# A helical minibinder against a zinc-ribbon domain-containing protein

The target, a zinc-ribbon domain-containing protein: MAYTGQRKWYTKELLEICIDDMEVTGEKFTGVQKKGLDFTNFKIPCYVEGVKVGYGIRYFFRCYKCGERISKIYTMPNPTKDNITGCRHCLELNYISQQATKTQMDYEAHLLYRYGRMLDPNFKLDTITHTPCPWKPKNMHYKTYEKIKSKYEMAQLKAQKKFIAMVGTLLKRTGN

The starting binder, of 66 residues: NIERIRQLKREAQRQLREEKRRRVRRILETSSGEDRERELAFVAELFRLFRRALNILFDQLIAAAQ

The two are predicted to dock like this:
């Protein structure tokens, strides 16, 4: 029976790395390059963007999954060579998705709540399979809304597929 | 026939309750403190959503058989 060590990482115990605390070595560059975060005995890949500002270059991280330009990147608190880096939200979602099965809809439920609440702060699911995506809020650009709606609908379709599989499993148990 | 559909609904509901109990037991065995409370609340919400979807599905099947 495993104690809760690894499951705590998604609860606030991630290692935070700020770009301002890093020395970006080598020739200065603009645009995105893949770099190594150096640990004692290994490196973990990360993405660094150089942006020309005035007389110099300012560096940022780019999240591996969503591509967001960020000053802080995250990994496991005791990292190994097999760990990844990214923004906090994408690491948490990646961990949940790696634990998902064909019938466990935890990941899809998290996505539906995340995207639904971006559109409506009072959003609440009624069913995992058929709660409609909220309408566009008044202060959001149409292109931004369509991107979020697309992600919501993708998660809903996956939830519908997994729900059907779950019901099929339950009915097989009763069919004996 | 309608009675068989009702029997399947009752058994699916029973299996769903049992699955929830297994998830809760695992959480109690593997977590504590604030993390446990958060996981238990999420499981409660998740199974509420499953129960709603299941009931809607079977009520639609019963209505279609009438």
């Amino acid at each position: 029976m495993a104690y809760t060590g690894q499951r705590k990482w998604y609860t606030k115990e991630l290692l935070e790395i700020c770009i301002d605390d890093m020395e970006v070595t080598g020739e200065k560059f603009t645009g995105v390059q893949k770099k190594g975060l150096d640990f004692t005995n290994f490196k973990i890949p990360c993405y660094v963007e150089g942006v020309k500002v005035g007389y110099g270059i300012r560096y940022f991280f780019r999240c591996y999954k969503c591509g967001e330009r960020i000053s802080k990147i995250y990994t496991m608190p005791n990292p190994t060579k097999d760990n990844i880096t990214g923004c906090r939200h994408c690491l948490e979602l990646n961990y949940i998705s790696q634990q998902a099965t064909k019938t466990q809809m935890d990941y899809e439920a998290h996505l539906l709540y995340r995207y639904g609440r971006m559109l409506d702060p009072n959003f609440k699911l009624d069913t995992i399979t058929h709660t409609p995506c909220p309408w566009k809020p008044k202060n959001m650009h149409y292109k931004t809304y369509e991107k979020i709606k697309s992600k919501y609908e993708m998660a809903q379709l996956k939830a519908q597929k997994k729900f059907i599989a779950m019901v099929g499993t339950l009915l097989k148990r009763t069919g004996n | 026939n309608i009675e068989r559909i009702r029997q399947l609904k009752r058994e699916a509901q029973r299996q769903l309750r049992e699955e929830k109990r297994r998830r809760v037991r695992r959480i109690l065995e593997t977590s504590s403190g604030e993390d446990r409370e958060r996981e238990l609340a999420f499981v409660a919400e998740l199974f509420r959503l499953f129960r709603r979807a299941l009931n809607i599905l079977f009520d639609q099947l019963i209505a279609a058989a009438q």

The site on the target has three main parts: a helix bearing M105, D106, A109, H110 and Y113, a loop from L125 to H130, and a C-terminal helix presenting the nonpolar F163, M166, V167, L170 and L171. Binder helix 1 lies against the C-terminal helix and reaches D106, while binder helix 2 touches all three parts.

All structures and changes in binding described here are computed rather than measured. Each trial makes one or more substitutions in the parent, the best design so far.

## Contacts with the target's helices

When L54M is introduced into the starting design, predicted binding holds steady. On binder helix 2, leucine rests against target F163, whereas methionine meets V167. One nonpolar contact appears to be worth about as much as the other, and the parent keeps L54.

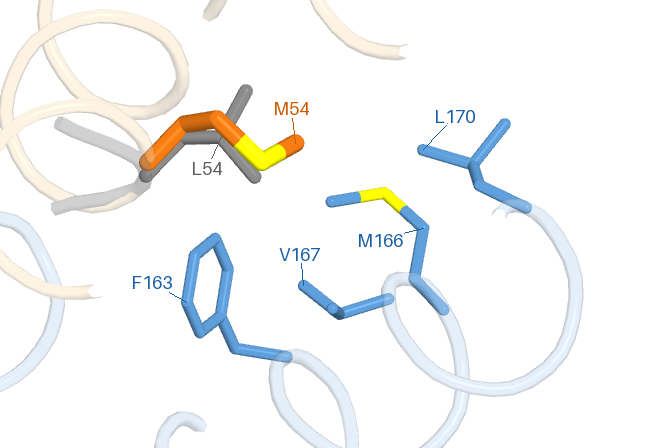
L54M beside target F163, M166, V167 and L170, with the old side chain gray, the new one orange and target residues blue. In every panel, a dashed line is a polar contact in that particular model; the text follows the consensus of the predictions, so the two can differ.

The next trial, R23H, gives a binder predicted to bind far more weakly than the parent. R23, on helix 1, forms a salt bridge with target D106, and the variant cannot be placed reliably. Histidine is shorter and mostly uncharged, so it probably cannot sustain that pairing.

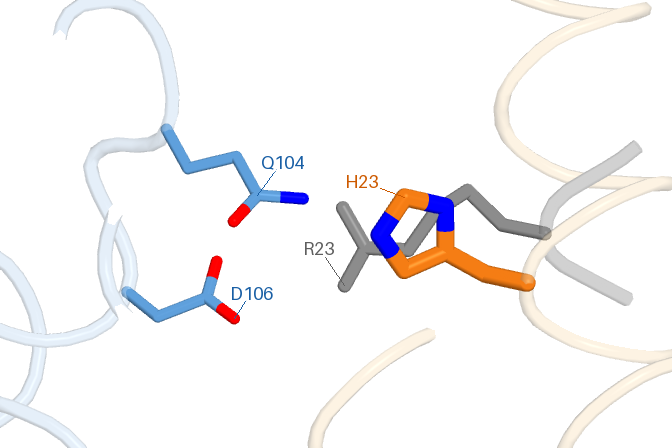
R23H with target Q104 and D106.

Variant F42D, modelled against the target, loses affinity. The phenylalanine on helix 2 lies across target D106, A109 and H110. No dependable structure emerges with aspartate, which plausibly suffers both from losing the ring and from bringing a negative charge toward D106.

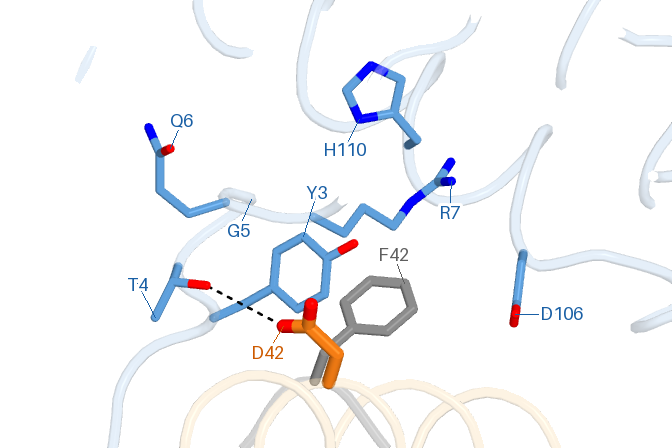
F42D with target Y3 through R7, D106 and H110.

## The rim and the target loop

The E39Q variant shows reduced binding in the prediction. E39, on helix 2, only grazes target R7, and glutamine makes no lasting contact. A longer-range attraction to the arginine may be lost, but the contacts alone do not explain the decline.

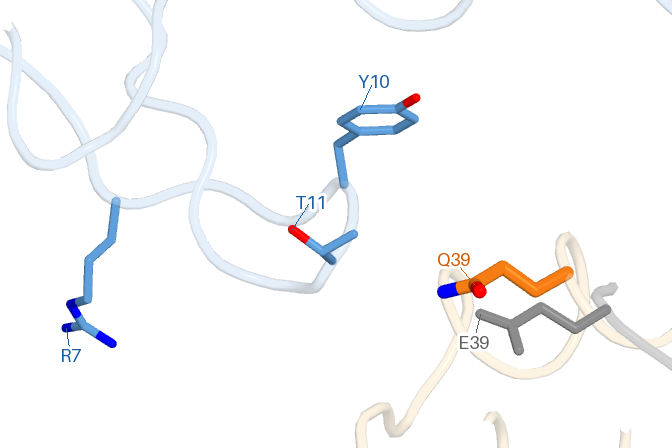
E39Q near target R7, Y10 and T11.

Under L49M, the interface is expected to become neither stronger nor weaker. L49, on helix 2, nestles against the target loop from L125 to I128. Methionine keeps these contacts except D126, against which binder R52 now packs. Either nonpolar chain seems to serve, and leucine stays.

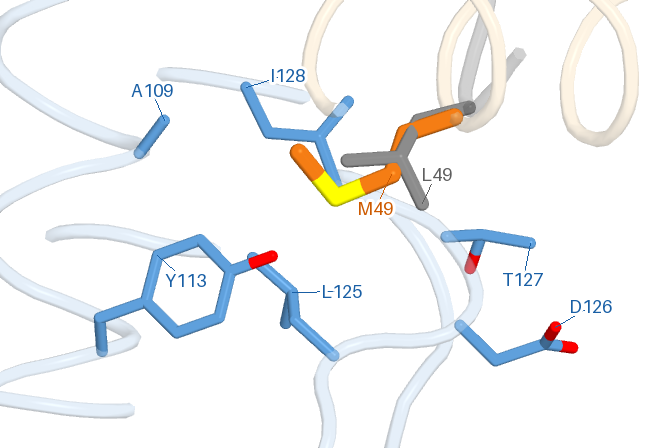
L49M with target A109, Y113 and L125 through I128.

When T30S is made in the parent, computed binding stays about level. T30, on helix 1, brushes target Y3 and T4, and serine has no persistent partner. Binder R52 gains packing against target D126 and T127 without evident benefit, and the substitution is not kept.

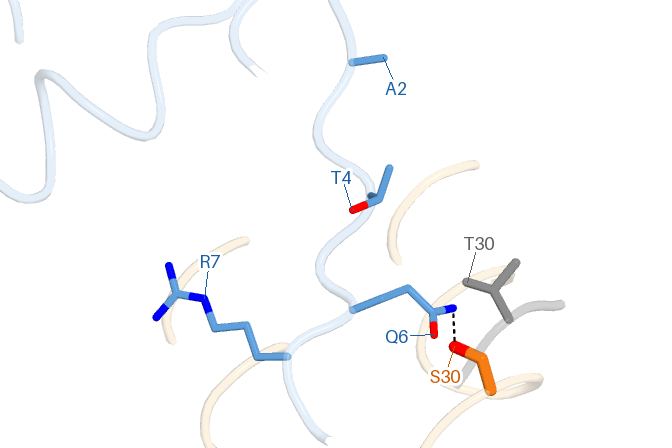
T30S near target A2, T4, Q6 and R7.

## Helix 2 across the D106 helix

With E45Q, the binder is predicted to bind much more weakly than the parent. E45 leans on target Y113 and forms a hydrogen bond with it, while the variant has no trustworthy bound arrangement. Glutamine is nearly the same size, which suggests that the charged carboxylate, a stronger hydrogen-bond acceptor, is what matters.

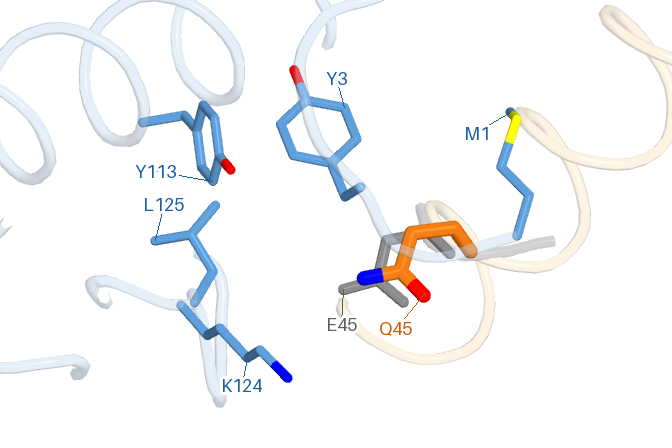
E45Q with target M1, Y3, Y113, K124 and L125.

Variant F42R brings a loss in predicted affinity. Arginine replaces the ring that covers target D106, A109 and H110, and the binder's placement becomes uncertain. Since both charges fare worse here, including one that could pair with D106, the position probably depends on nonpolar packing.

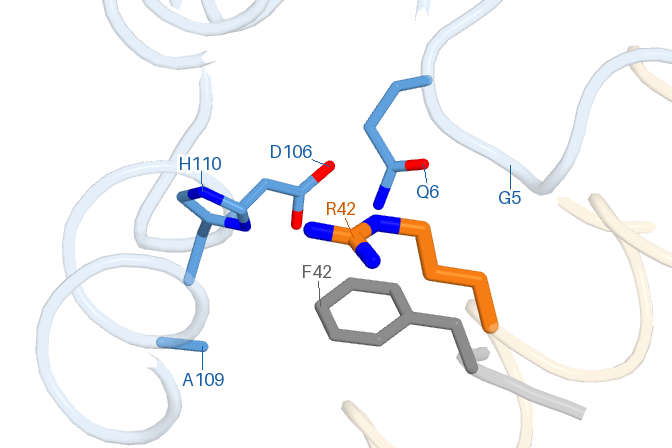
F42R with target G5, Q6, D106, A109 and H110.

The L46M variant shows weaker modelled binding. L46 makes only glancing contact with target M105, D106, A109 and I128, and methionine yields no reliable model. Such light contacts leave the result unexplained, though the longer chain may fit poorly between helix and loop.

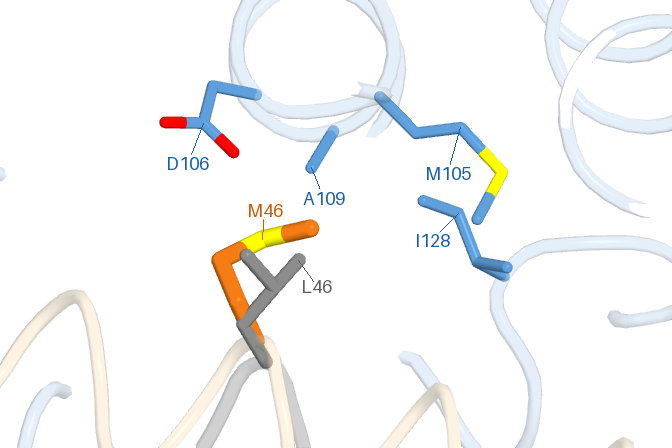
L46M among target M105, D106, A109 and I128.

## Along the C-terminal helix and its neighbours

Under Q15G, the predicted interface becomes stronger. Q15, on helix 1, lies against target L170 and R173, whereas glycine scarcely reaches L170. Binder R52 gains contact with target T127, while binder E11 and L57 lose their packing on T174 and V167, respectively. These changes do not readily explain the gain, especially as glycine usually destabilizes helices. Q15G is carried forward.

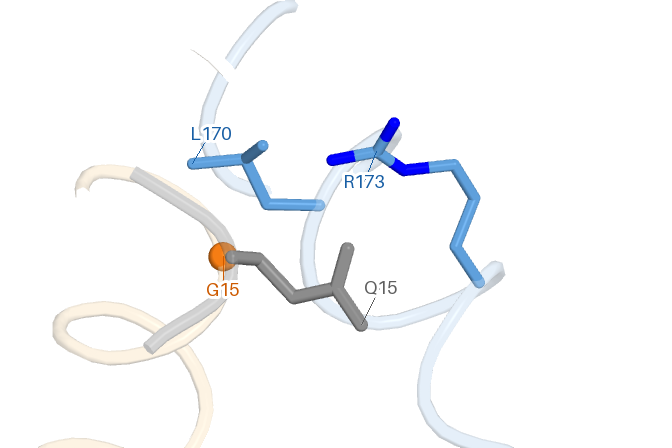
Q15G beside target L170 and R173.

When L8F/F42Y is introduced into this new parent, predicted binding declines sharply. On helix 1, L8 touches target L171 and N176, but phenylalanine retains only N176. F42 in this parent meets target Y3, D106 and H110, and tyrosine gives up H110 while adding a hydrogen bond to D106. Lost packing may outweigh the new bond, but neither substitution can be blamed alone.

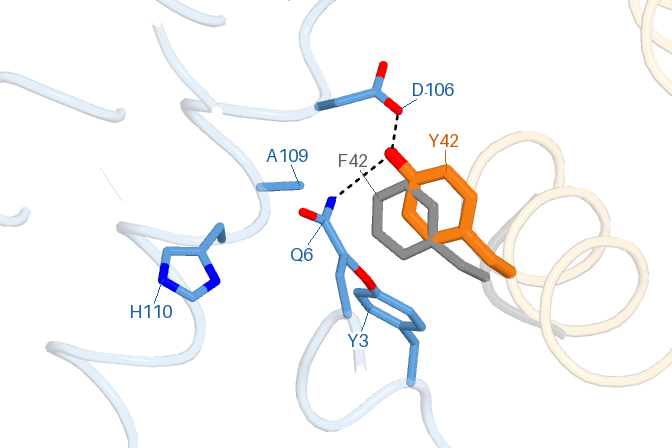
F42Y with target Y3, Q6, D106, A109 and H110.

The A53V trial gives a binder expected to bind far more weakly than the parent. A53, on helix 2, sits against target T129 and F163, where the loop meets the C-terminal helix. The variant finds no convincing placement, perhaps because valine branches close to the backbone and offers the loop no polar group.

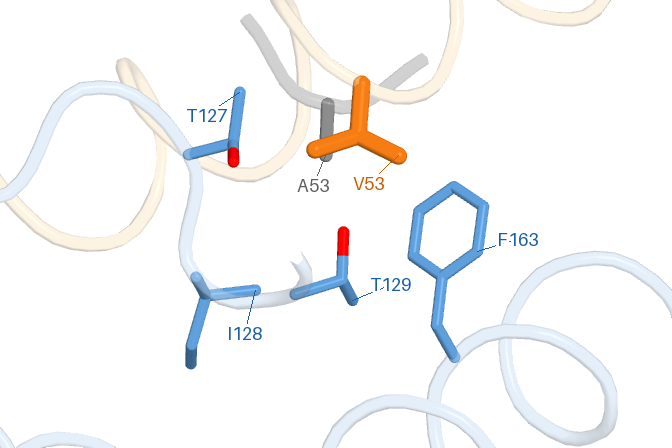
A53V with target T127, I128, T129 and F163.

Variant F50L brings a gain in computed affinity. F50, on helix 2, contacts target M105, I128 and M166, and leucine keeps both methionines while releasing I128. Elsewhere, binder E11 gains packing and a hydrogen bond with target T174, and binder E45 packs against Y113. The smaller side chain may let the binder settle more comfortably. F50L joins Q15G in the parent.

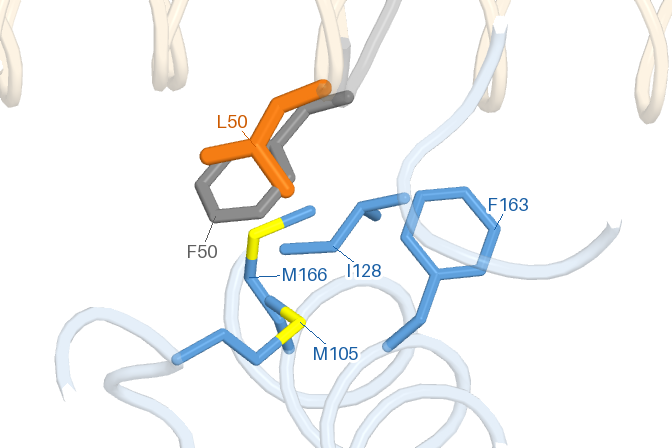
F50L among target M105, I128, F163 and M166.

## Polar contacts at D106 and the loop

The R23Q/R48I variant shows greatly reduced binding in the prediction. Q23 loses the salt bridge to target D106 and only skims T103. On helix 2, I48 loses arginine's hydrogen bond to the backbone of target L125. The binder shifts: its F42 reaches target Y3 and its R52 bonds to the D126 backbone, but its E11 loses the bond to T174. The result agrees with R23H, although the second substitution may contribute.

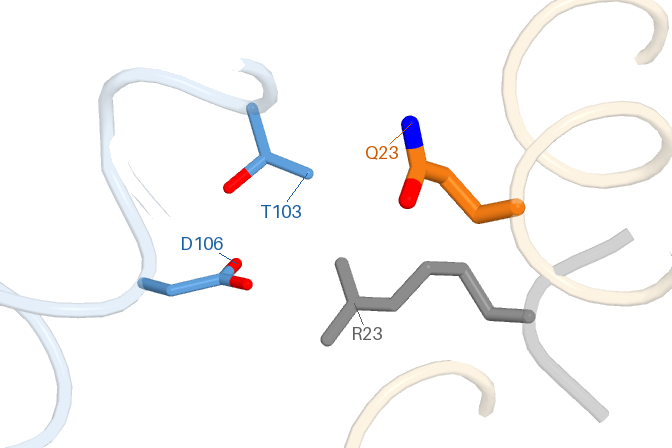
R23Q with target T103 and D106.

Under R52Q, the modelled interface keeps about the same strength. R52, on helix 2, lies along target D126 and T127 and forms a salt bridge with D126. Glutamine keeps only T127, while binder L49 and A53 gain contact with target I128 and T129, respectively. This bridge seems dispensable or compensated for, and the parent is unchanged.

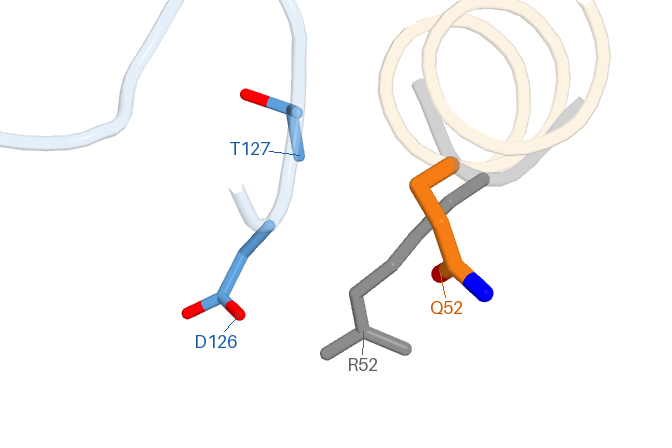
R52Q beside target D126 and T127.

When A53D/L54I is introduced into the parent, predicted binding improves. A53 in this parent touches only target F163. Aspartate also packs along T127, I128 and T129, forming hydrogen bonds to the backbone of I128 and T129 and to the T129 side chain. I54 meets F163 as leucine does. Binder L46 and L49 gain contact with target I128, and binder E11 bonds to N176, although binder R48 loses its bond to L125.

A carboxylate suits a loop's backbone amides and hydroxyl groups, which could explain the contrast with valine. Neither substitution is tested alone, however, so the gain belongs to the pair, and both are kept.

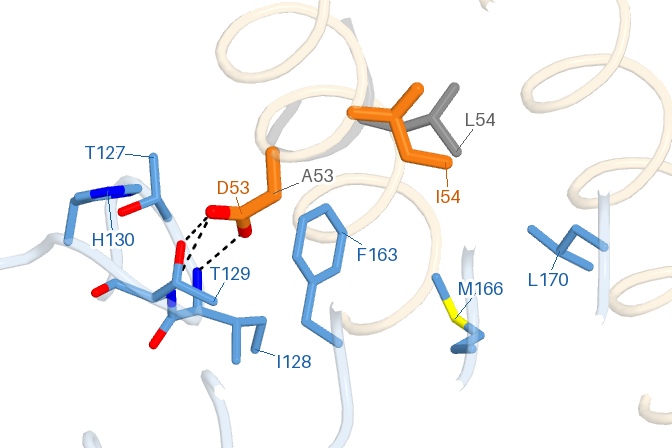
A53D/L54I with target T127 through H130, F163, M166 and L170.

## The whole interface

The best design carries Q15G/F50L/A53D/L54I. It is predicted to bind far better than the starting design, and its interface is modelled with confidence.

Its sequence: NIERIRQLKREAQRGLREEKRRRVRRILETSSGEDRERELAFVAELFRLLRRDINILFDQLIAAAQ

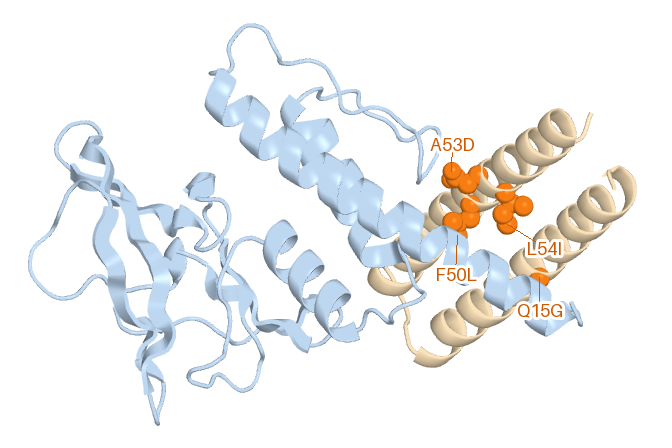
The final complex, with the target pale blue, the binder pale orange and the side chains that differ from the start as orange spheres.

Against the target's D106 helix, the predictions favor arginine at binder position 23 for the salt bridge, phenylalanine at 42 for packing, glutamate at 45 for the bond to Y113, and leucine at 46. Toward the loop and C-terminal helix, they favor a nonpolar chain at 49, leucine over phenylalanine at 50, and a hydrogen-bonding aspartate at 53 together with isoleucine at 54. Glycine at 15 and glutamate at 39 are preferred for less clear reasons, while serine at 30 and glutamine at 52 are tolerated.

The predictions argue against removing the charge at binder positions 23, 39 or 45, adding a charge at 42, placing methionine at 46 or valine at 53, and combining phenylalanine at 8 with tyrosine at 42.